This site on acyl-CoA thioester hydrolase mixes long, positively charged side chains with small nonpolar ones and exposed loop backbone. A binder has to cover the nonpolar surface while replacing the water that the polar groups lose. Every outcome here is judged from predicted structures, so structures and outcomes alike are computed rather than measured.

Target: MTSTMLEPAVEFGKIEQAIIHFDDLDASGLMHNARYALVLERVLSIYWARFGFSYEGGLPTSSDVVSAVREFSITYHVPIRGTGPVDVHFWVEKLGGSSAVYGFRFLSADHGTVHAEGRRVMVKFDPRTGRPDAWTPAGREVAAGLAKE

Starting minibinder, 93 residues: SSSKIDIVIDLEEGEPTQVEAETDEDGYSVVADGYKDGDDESVDLFVVDKNNNLIYWLDVDDEEALQKAIEEGKIEYELVDGVHYFTVNLDEI

The binder presents a β-sheet. Its V31, F46 and L54 lie against target P132, and its W57 covers target V101 and V121. Its acidic residues pair with target K94 and R131. Each round makes substitutions in the parent, the best binder so far.

## Round 1: F46L, Y56K

Flagging F46L with Y56K: predicted to bind far more loosely than the parent. F46 rests on target V123 and P132, while Y56 only grazes target R70. The variant cannot be placed reliably. Leucine may cover the nonpolar patch less well, and lysine brings positive charge near an arginine, but the effects cannot be separated.

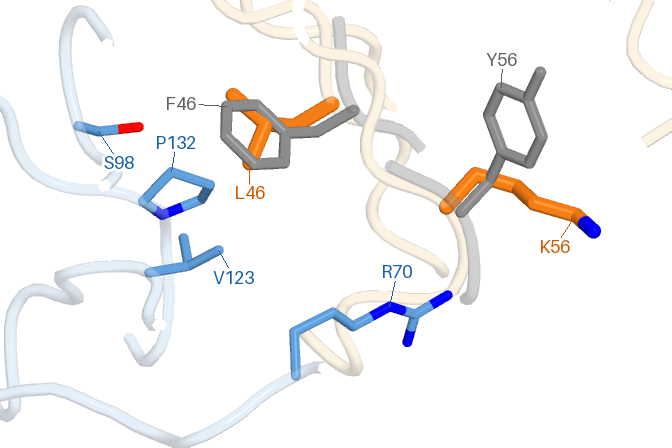
F46L and Y56K near target R70, V123 and P132, with old side chains gray, new ones orange and target residues blue. Each close-up shows one of several predicted models, with close polar atoms joined by dashes; the text goes by what most predictions agree on, which may be fewer bonds.

## Round 2: V31F, D39G

V31F with D39G, against the parent, logs as worse in prediction. V31 touches target P132, loop residue D39 has no lasting contact, and no dependable complex emerges. Phenylalanine may crowd the proline, or glycine may loosen the loop.

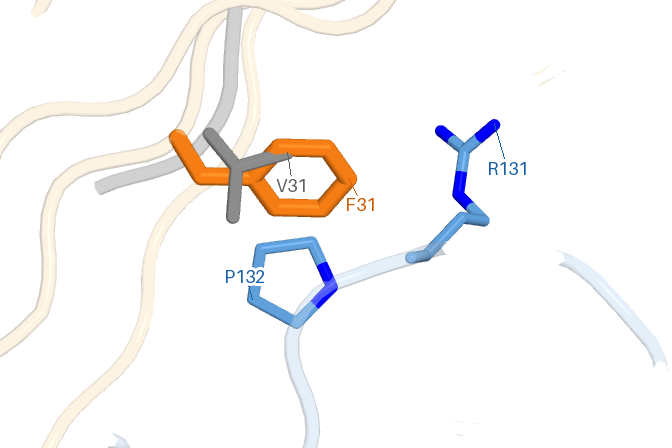
V31F beside target R131 and P132.

## Round 3: V43W, W57N

The binder with V43W and W57N is a much weaker predicted hit than the parent. W57 spans target R70, E71, V101 and V121, whereas V43 hardly reaches target K94. The variant's placement is uncertain. Asparagine probably cannot replace the broad indole face, though added bulk at 43 may also hurt.

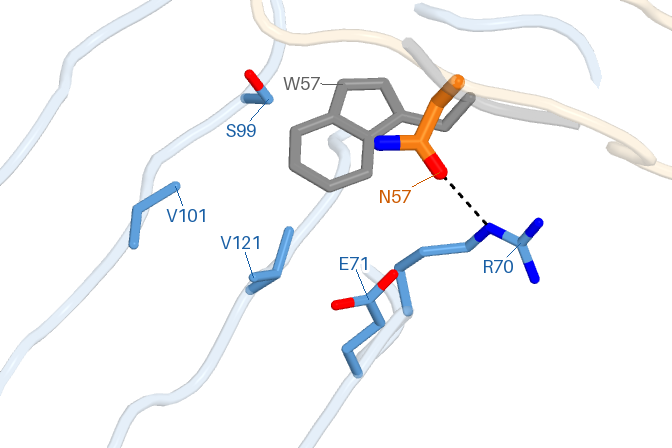
W57N among target R70, E71, V101 and V121.

## Round 4: Q18W, E22Q, V31E, Y35W

Flagging Q18W, E22Q, V31E and Y35W: expected to be far looser than the parent. In the parent, Q18 hydrogen-bonds to the backbone of target P132, and V31 lies against that proline. E22 pairs with target R131, and Y35 leans on target R140. The variant finds no convincing fit, and no single substitution can be blamed.

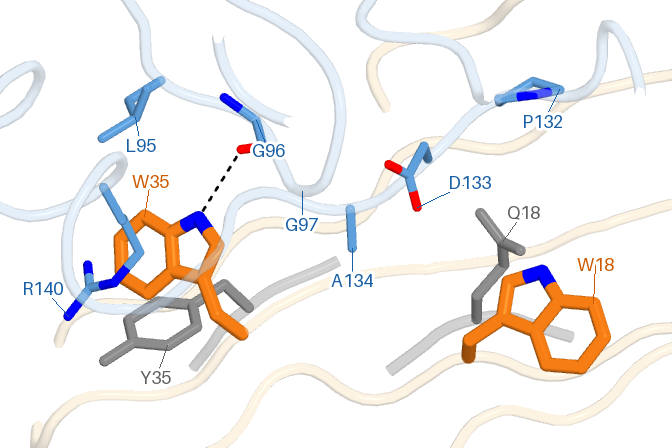
Y35W and Q18W near target G97, P132 and R140.

## Round 5: D44S, V48Y

D44S with V48Y logs a better prediction than the parent, and both carry forward. V48 only skims target R131 and P132; Y48 lies against both and hydrogen-bonds to the backbone of target G130. S44 gives up a salt bridge to target K94 and a hydrogen bond to target S99. Elsewhere, P16 meets target A134, while contacts from S42, N52 and L54 lapse. The tyrosine's reach plausibly outweighs these losses.

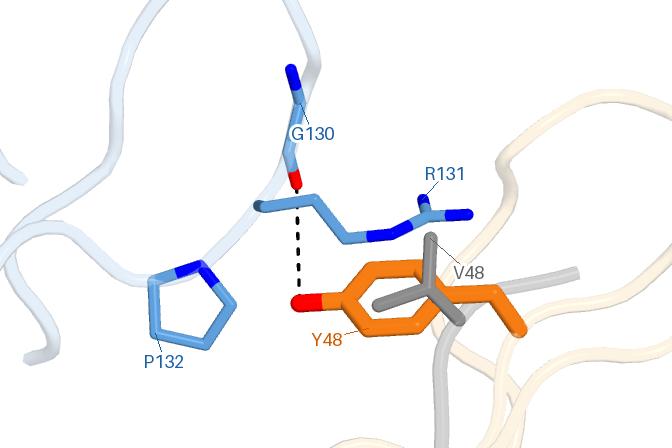
V48Y beside target G130, R131 and P132.

## Round 6: D33L, F46I, Y48F

The binder with D33L, F46I and Y48F is modelled as a far weaker hit than the parent, with no trustworthy placement. Leucine cannot make D33's hydrogen bonds to target S98, and phenylalanine lacks a hydroxyl for target G130. Isoleucine removes the ring over target V123 and P132. Any of these could matter.

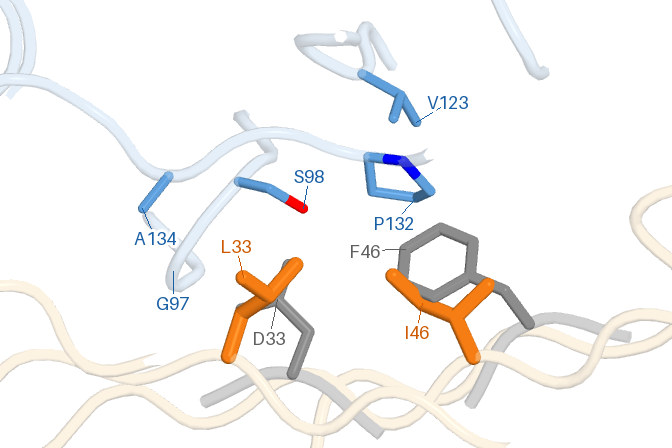
D33L and F46I near target S98, V123 and P132.

## Round 7: Y35P, F46W

Flagging Y35P with F46W: predicted much looser than the parent. P35 loses the tyrosine's contact with target R140, and P16 leaves target A134. W46 still covers target V123 and P132 and adds S98, so extra contact is no guarantee of improvement. Proline, lacking a backbone NH, may disrupt its strand, or tryptophan may be too large.

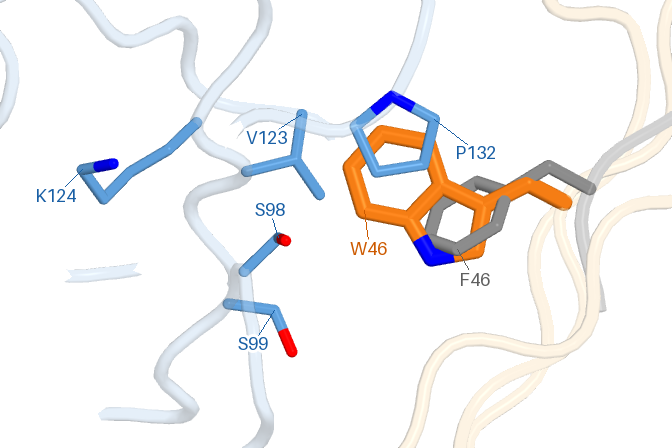
F46W beside target S98, V123 and P132.

## Round 8: S44D, G82N

S44D with G82N computes as better than the parent and replaces it. Restored D44 regains its salt bridge to target K94 and hydrogen bond to target S99, and binder S42 and D59 also engage that lysine. Position 82 makes no steady contact either way, so the aspartate is the likelier contributor.

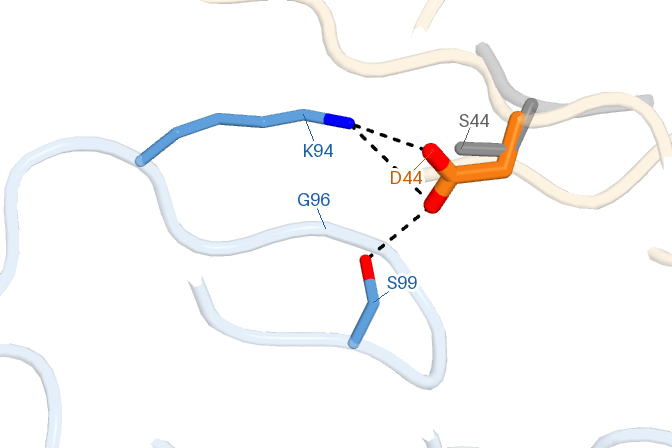
S44D near target K94 and S99.

## Round 9: Q18R, E20Q

The binder with Q18R and E20Q is a far weaker predicted hit than the parent. Q18 bonds to the backbone of target P132, and E20 pairs with target R131. The variant has no reliable bound arrangement. Removing an acid while adding a base near that arginine probably spoils the charge match.

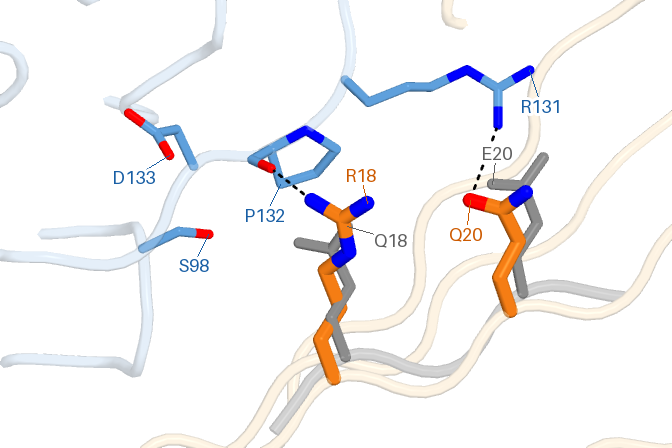
Q18R and E20Q near target R131 and P132.

## Round 10: Q18Y, V43E

Flagging Q18Y with V43E: expected to be looser than the parent. Y18 merely brushes target R131 and P132, losing glutamine's backbone hydrogen bond, and E43 forms no salt bridge with nearby target K94. Hydrogen bonds from D33 to the target S98 backbone and from S42 to target K94 also vanish. These polar losses may explain the decline.

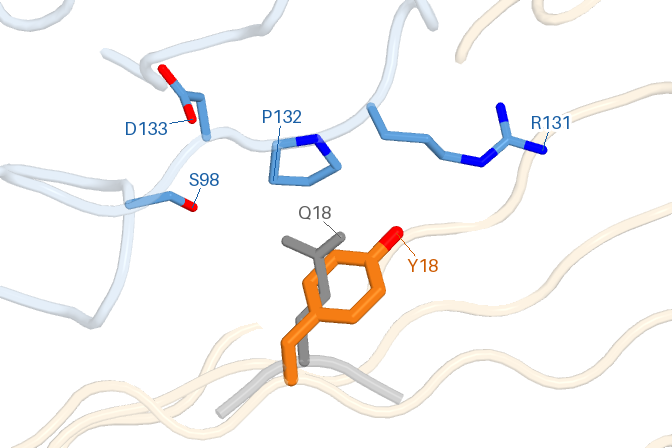
Q18Y beside target R131 and P132.

## Round 11: N52D, L54N, W57Y, N82G

N52D, L54N, W57Y and N82G log a predicted improvement on the parent, and all are kept. D52 turns a hydrogen bond with target R131 into a salt bridge. N54 hydrogen-bonds to target R70, which leucine only grazes. Y57 retains contact with target R70 and V121 and adds target E71, while G82 stays uninvolved. Better polar pairing with both arginines is a plausible reason.

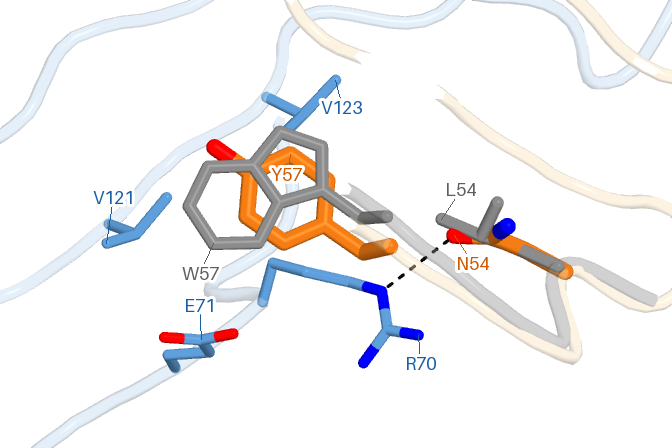
W57Y and L54N near target R70, E71 and V121.

## Round 12: E71D, V80I

The binder with E71D and V80I is predicted to be a comparable hit, and the parent stays. Binder positions 71, in a helix, and 80, in a strand, have no steady target contact before or after these conservative substitutions.

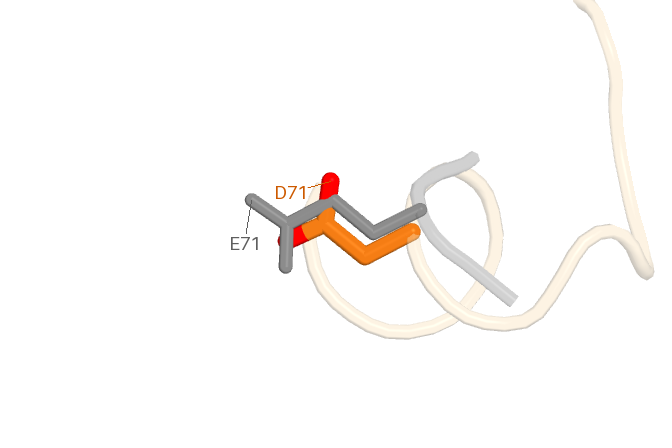
Binder E71D, with no target residue close enough to draw.

## Round 13: E20Q, D52R, D61M

Flagging E20Q, D52R and D61M: modelled as looser than the parent. Each removes a salt bridge. Q20 holds target R131 by a hydrogen bond alone, R52 leaves it to skim target R128 and T129, and M61 loses target K94. This basic surface appears to prefer the acids.

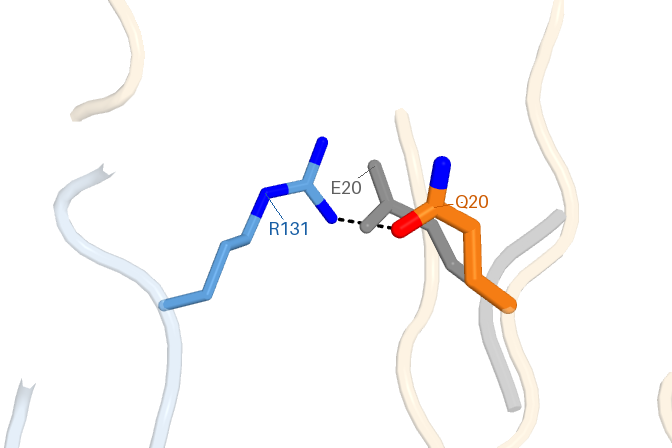
E20Q beside target R131.

## Round 14: E12K, P16F, D40K

E12K, P16F and D40K together compute as better than the parent and carry forward. Loop residue F16 keeps proline's contact with target A134 and extends to target G97, where the absent side chain presumably leaves room for a ring. Position 40, previously idle, now hydrogen-bonds to the backbone of target E149. K12 makes no lasting contact, and D33 loses its bond to the target S98 backbone.

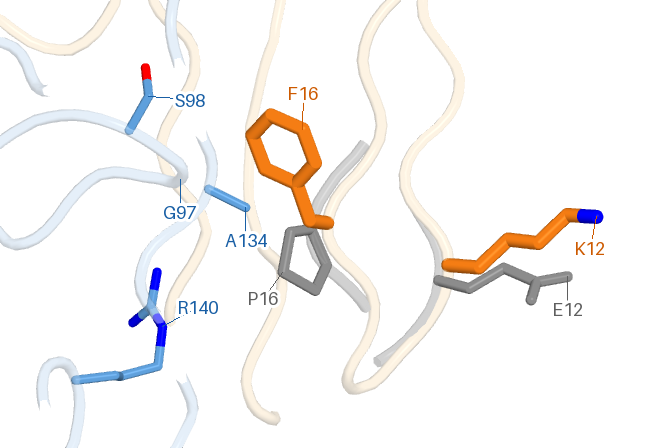
P16F and E12K, with target G97, A134 and R140.

## Round 15: F16V, Y35E

The binder with F16V and Y35E is a much weaker predicted hit than the parent. Yet V16 still touches target G97 and A134, and E35 trades packing against target R140 for a salt bridge. The contacts do not explain the drop, though lost aromatic surface might.

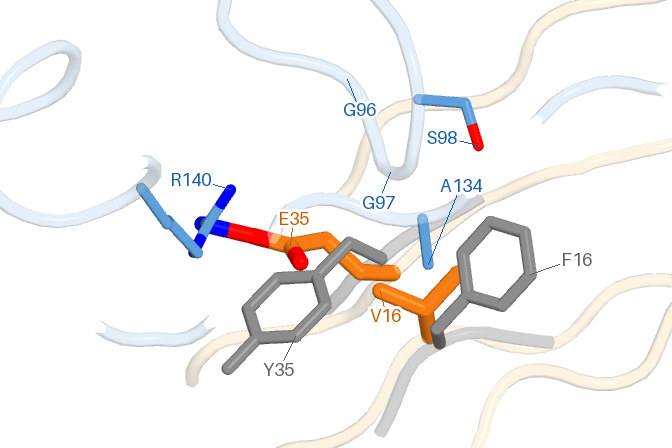
F16V and Y35E near target G97, A134 and R140.

## Round 16: F16D, E20L, V31N, D61T

Flagging F16D, E20L, V31N and D61T: predicted far looser than the parent, with no credible docking. Polar groups replace the nonpolar cover of target G97, A134 and P132, while acids paired with target R131 and K94 disappear. Both kinds of mismatch could contribute.

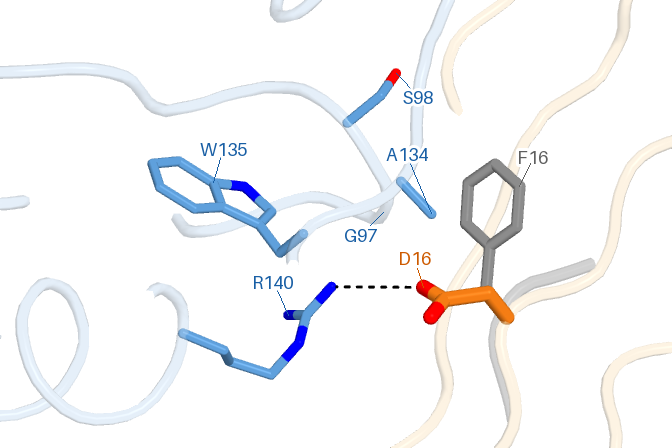
F16D near target G97, A134 and R140.

## Round 17: F16W, F46V, D52W

F16W, F46V and D52W log a far worse prediction than the parent, and the complex is unresolved. Valine probably falls short of F46's reach to target V123 and P132. W52 cannot form the salt bridge with target R131, and W16 may crowd target G97 and A134.

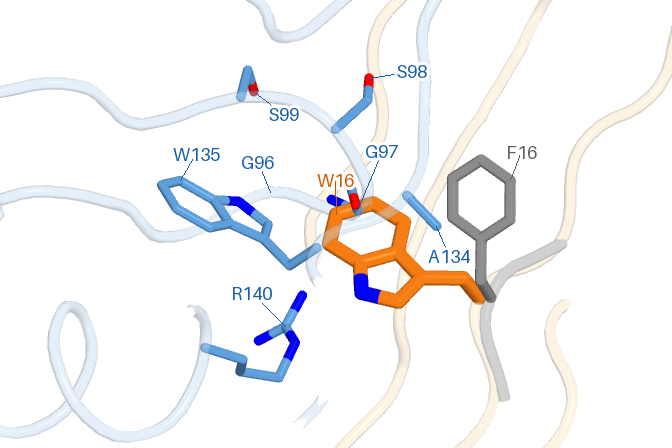
F16W laid onto the parent's pose, near target G97, A134 and W135.

## Round 18: K40H, S42Y, Y48L

The binder with K40H, S42Y and Y48L is a weaker predicted hit than the parent. Y42 spreads over target K94, L95 and G96, where serine makes little contact. However, H40 loses the bond to target E149, and L48 keeps target R131 but loses P132. The new packing apparently fails to compensate.

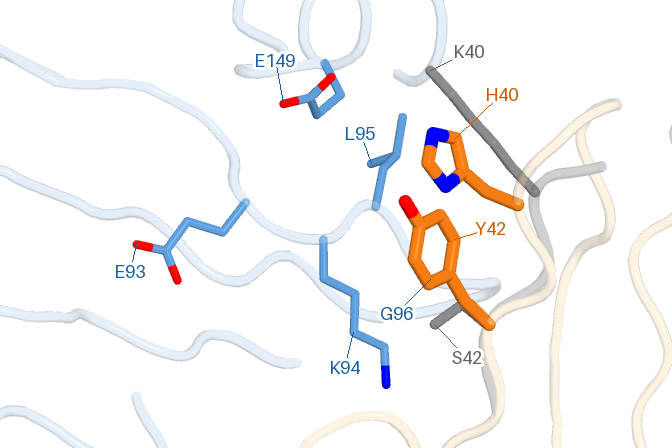
S42Y and K40H near target K94, L95, G96 and E149.

## The resulting design

The best design comes from round 14 and is predicted to bind far better than the start. It carries E12K, P16F, D40K, V48Y, N52D, L54N and W57Y.

Final sequence: SSSKIDIVIDLKEGEFTQVEAETDEDGYSVVADGYKDGDKESVDLFVYDKNDNNIYYLDVDDEEALQKAIEEGKIEYELVDGVHYFTVNLDEI

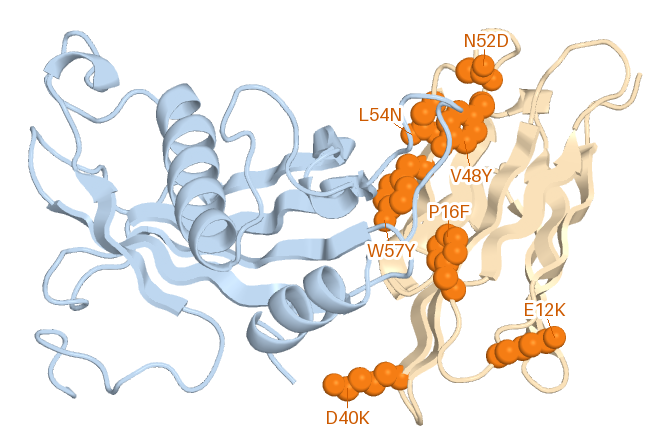
The final complex, with the target pale blue, the binder pale orange and side chains that differ from the start as orange spheres.

The predictions favor a binder with aromatic cover: F46 over target V123 and P132, Y48 along target R131 and P132, F16 at target G97 and A134, Y35 against target R140, and tyrosine or tryptophan at 57 over target R70 and V121. Compact V31 completes the packing at target P132.

Around these, they favor acids at binder 20 and 52 for target R131, and at 44 and 61 for target S99 and K94. Binder Q18, D33, K40 and N54 supply hydrogen bonds to target P132, S98, E149 and R70, respectively.

Because substitutions come in groups, these individual preferences remain inferences. On balance, the predictions argue against replacing the rings with aliphatic or small polar side chains, enlarging 31 or 46, putting proline in a contact strand, and removing acids that face target R131 and K94.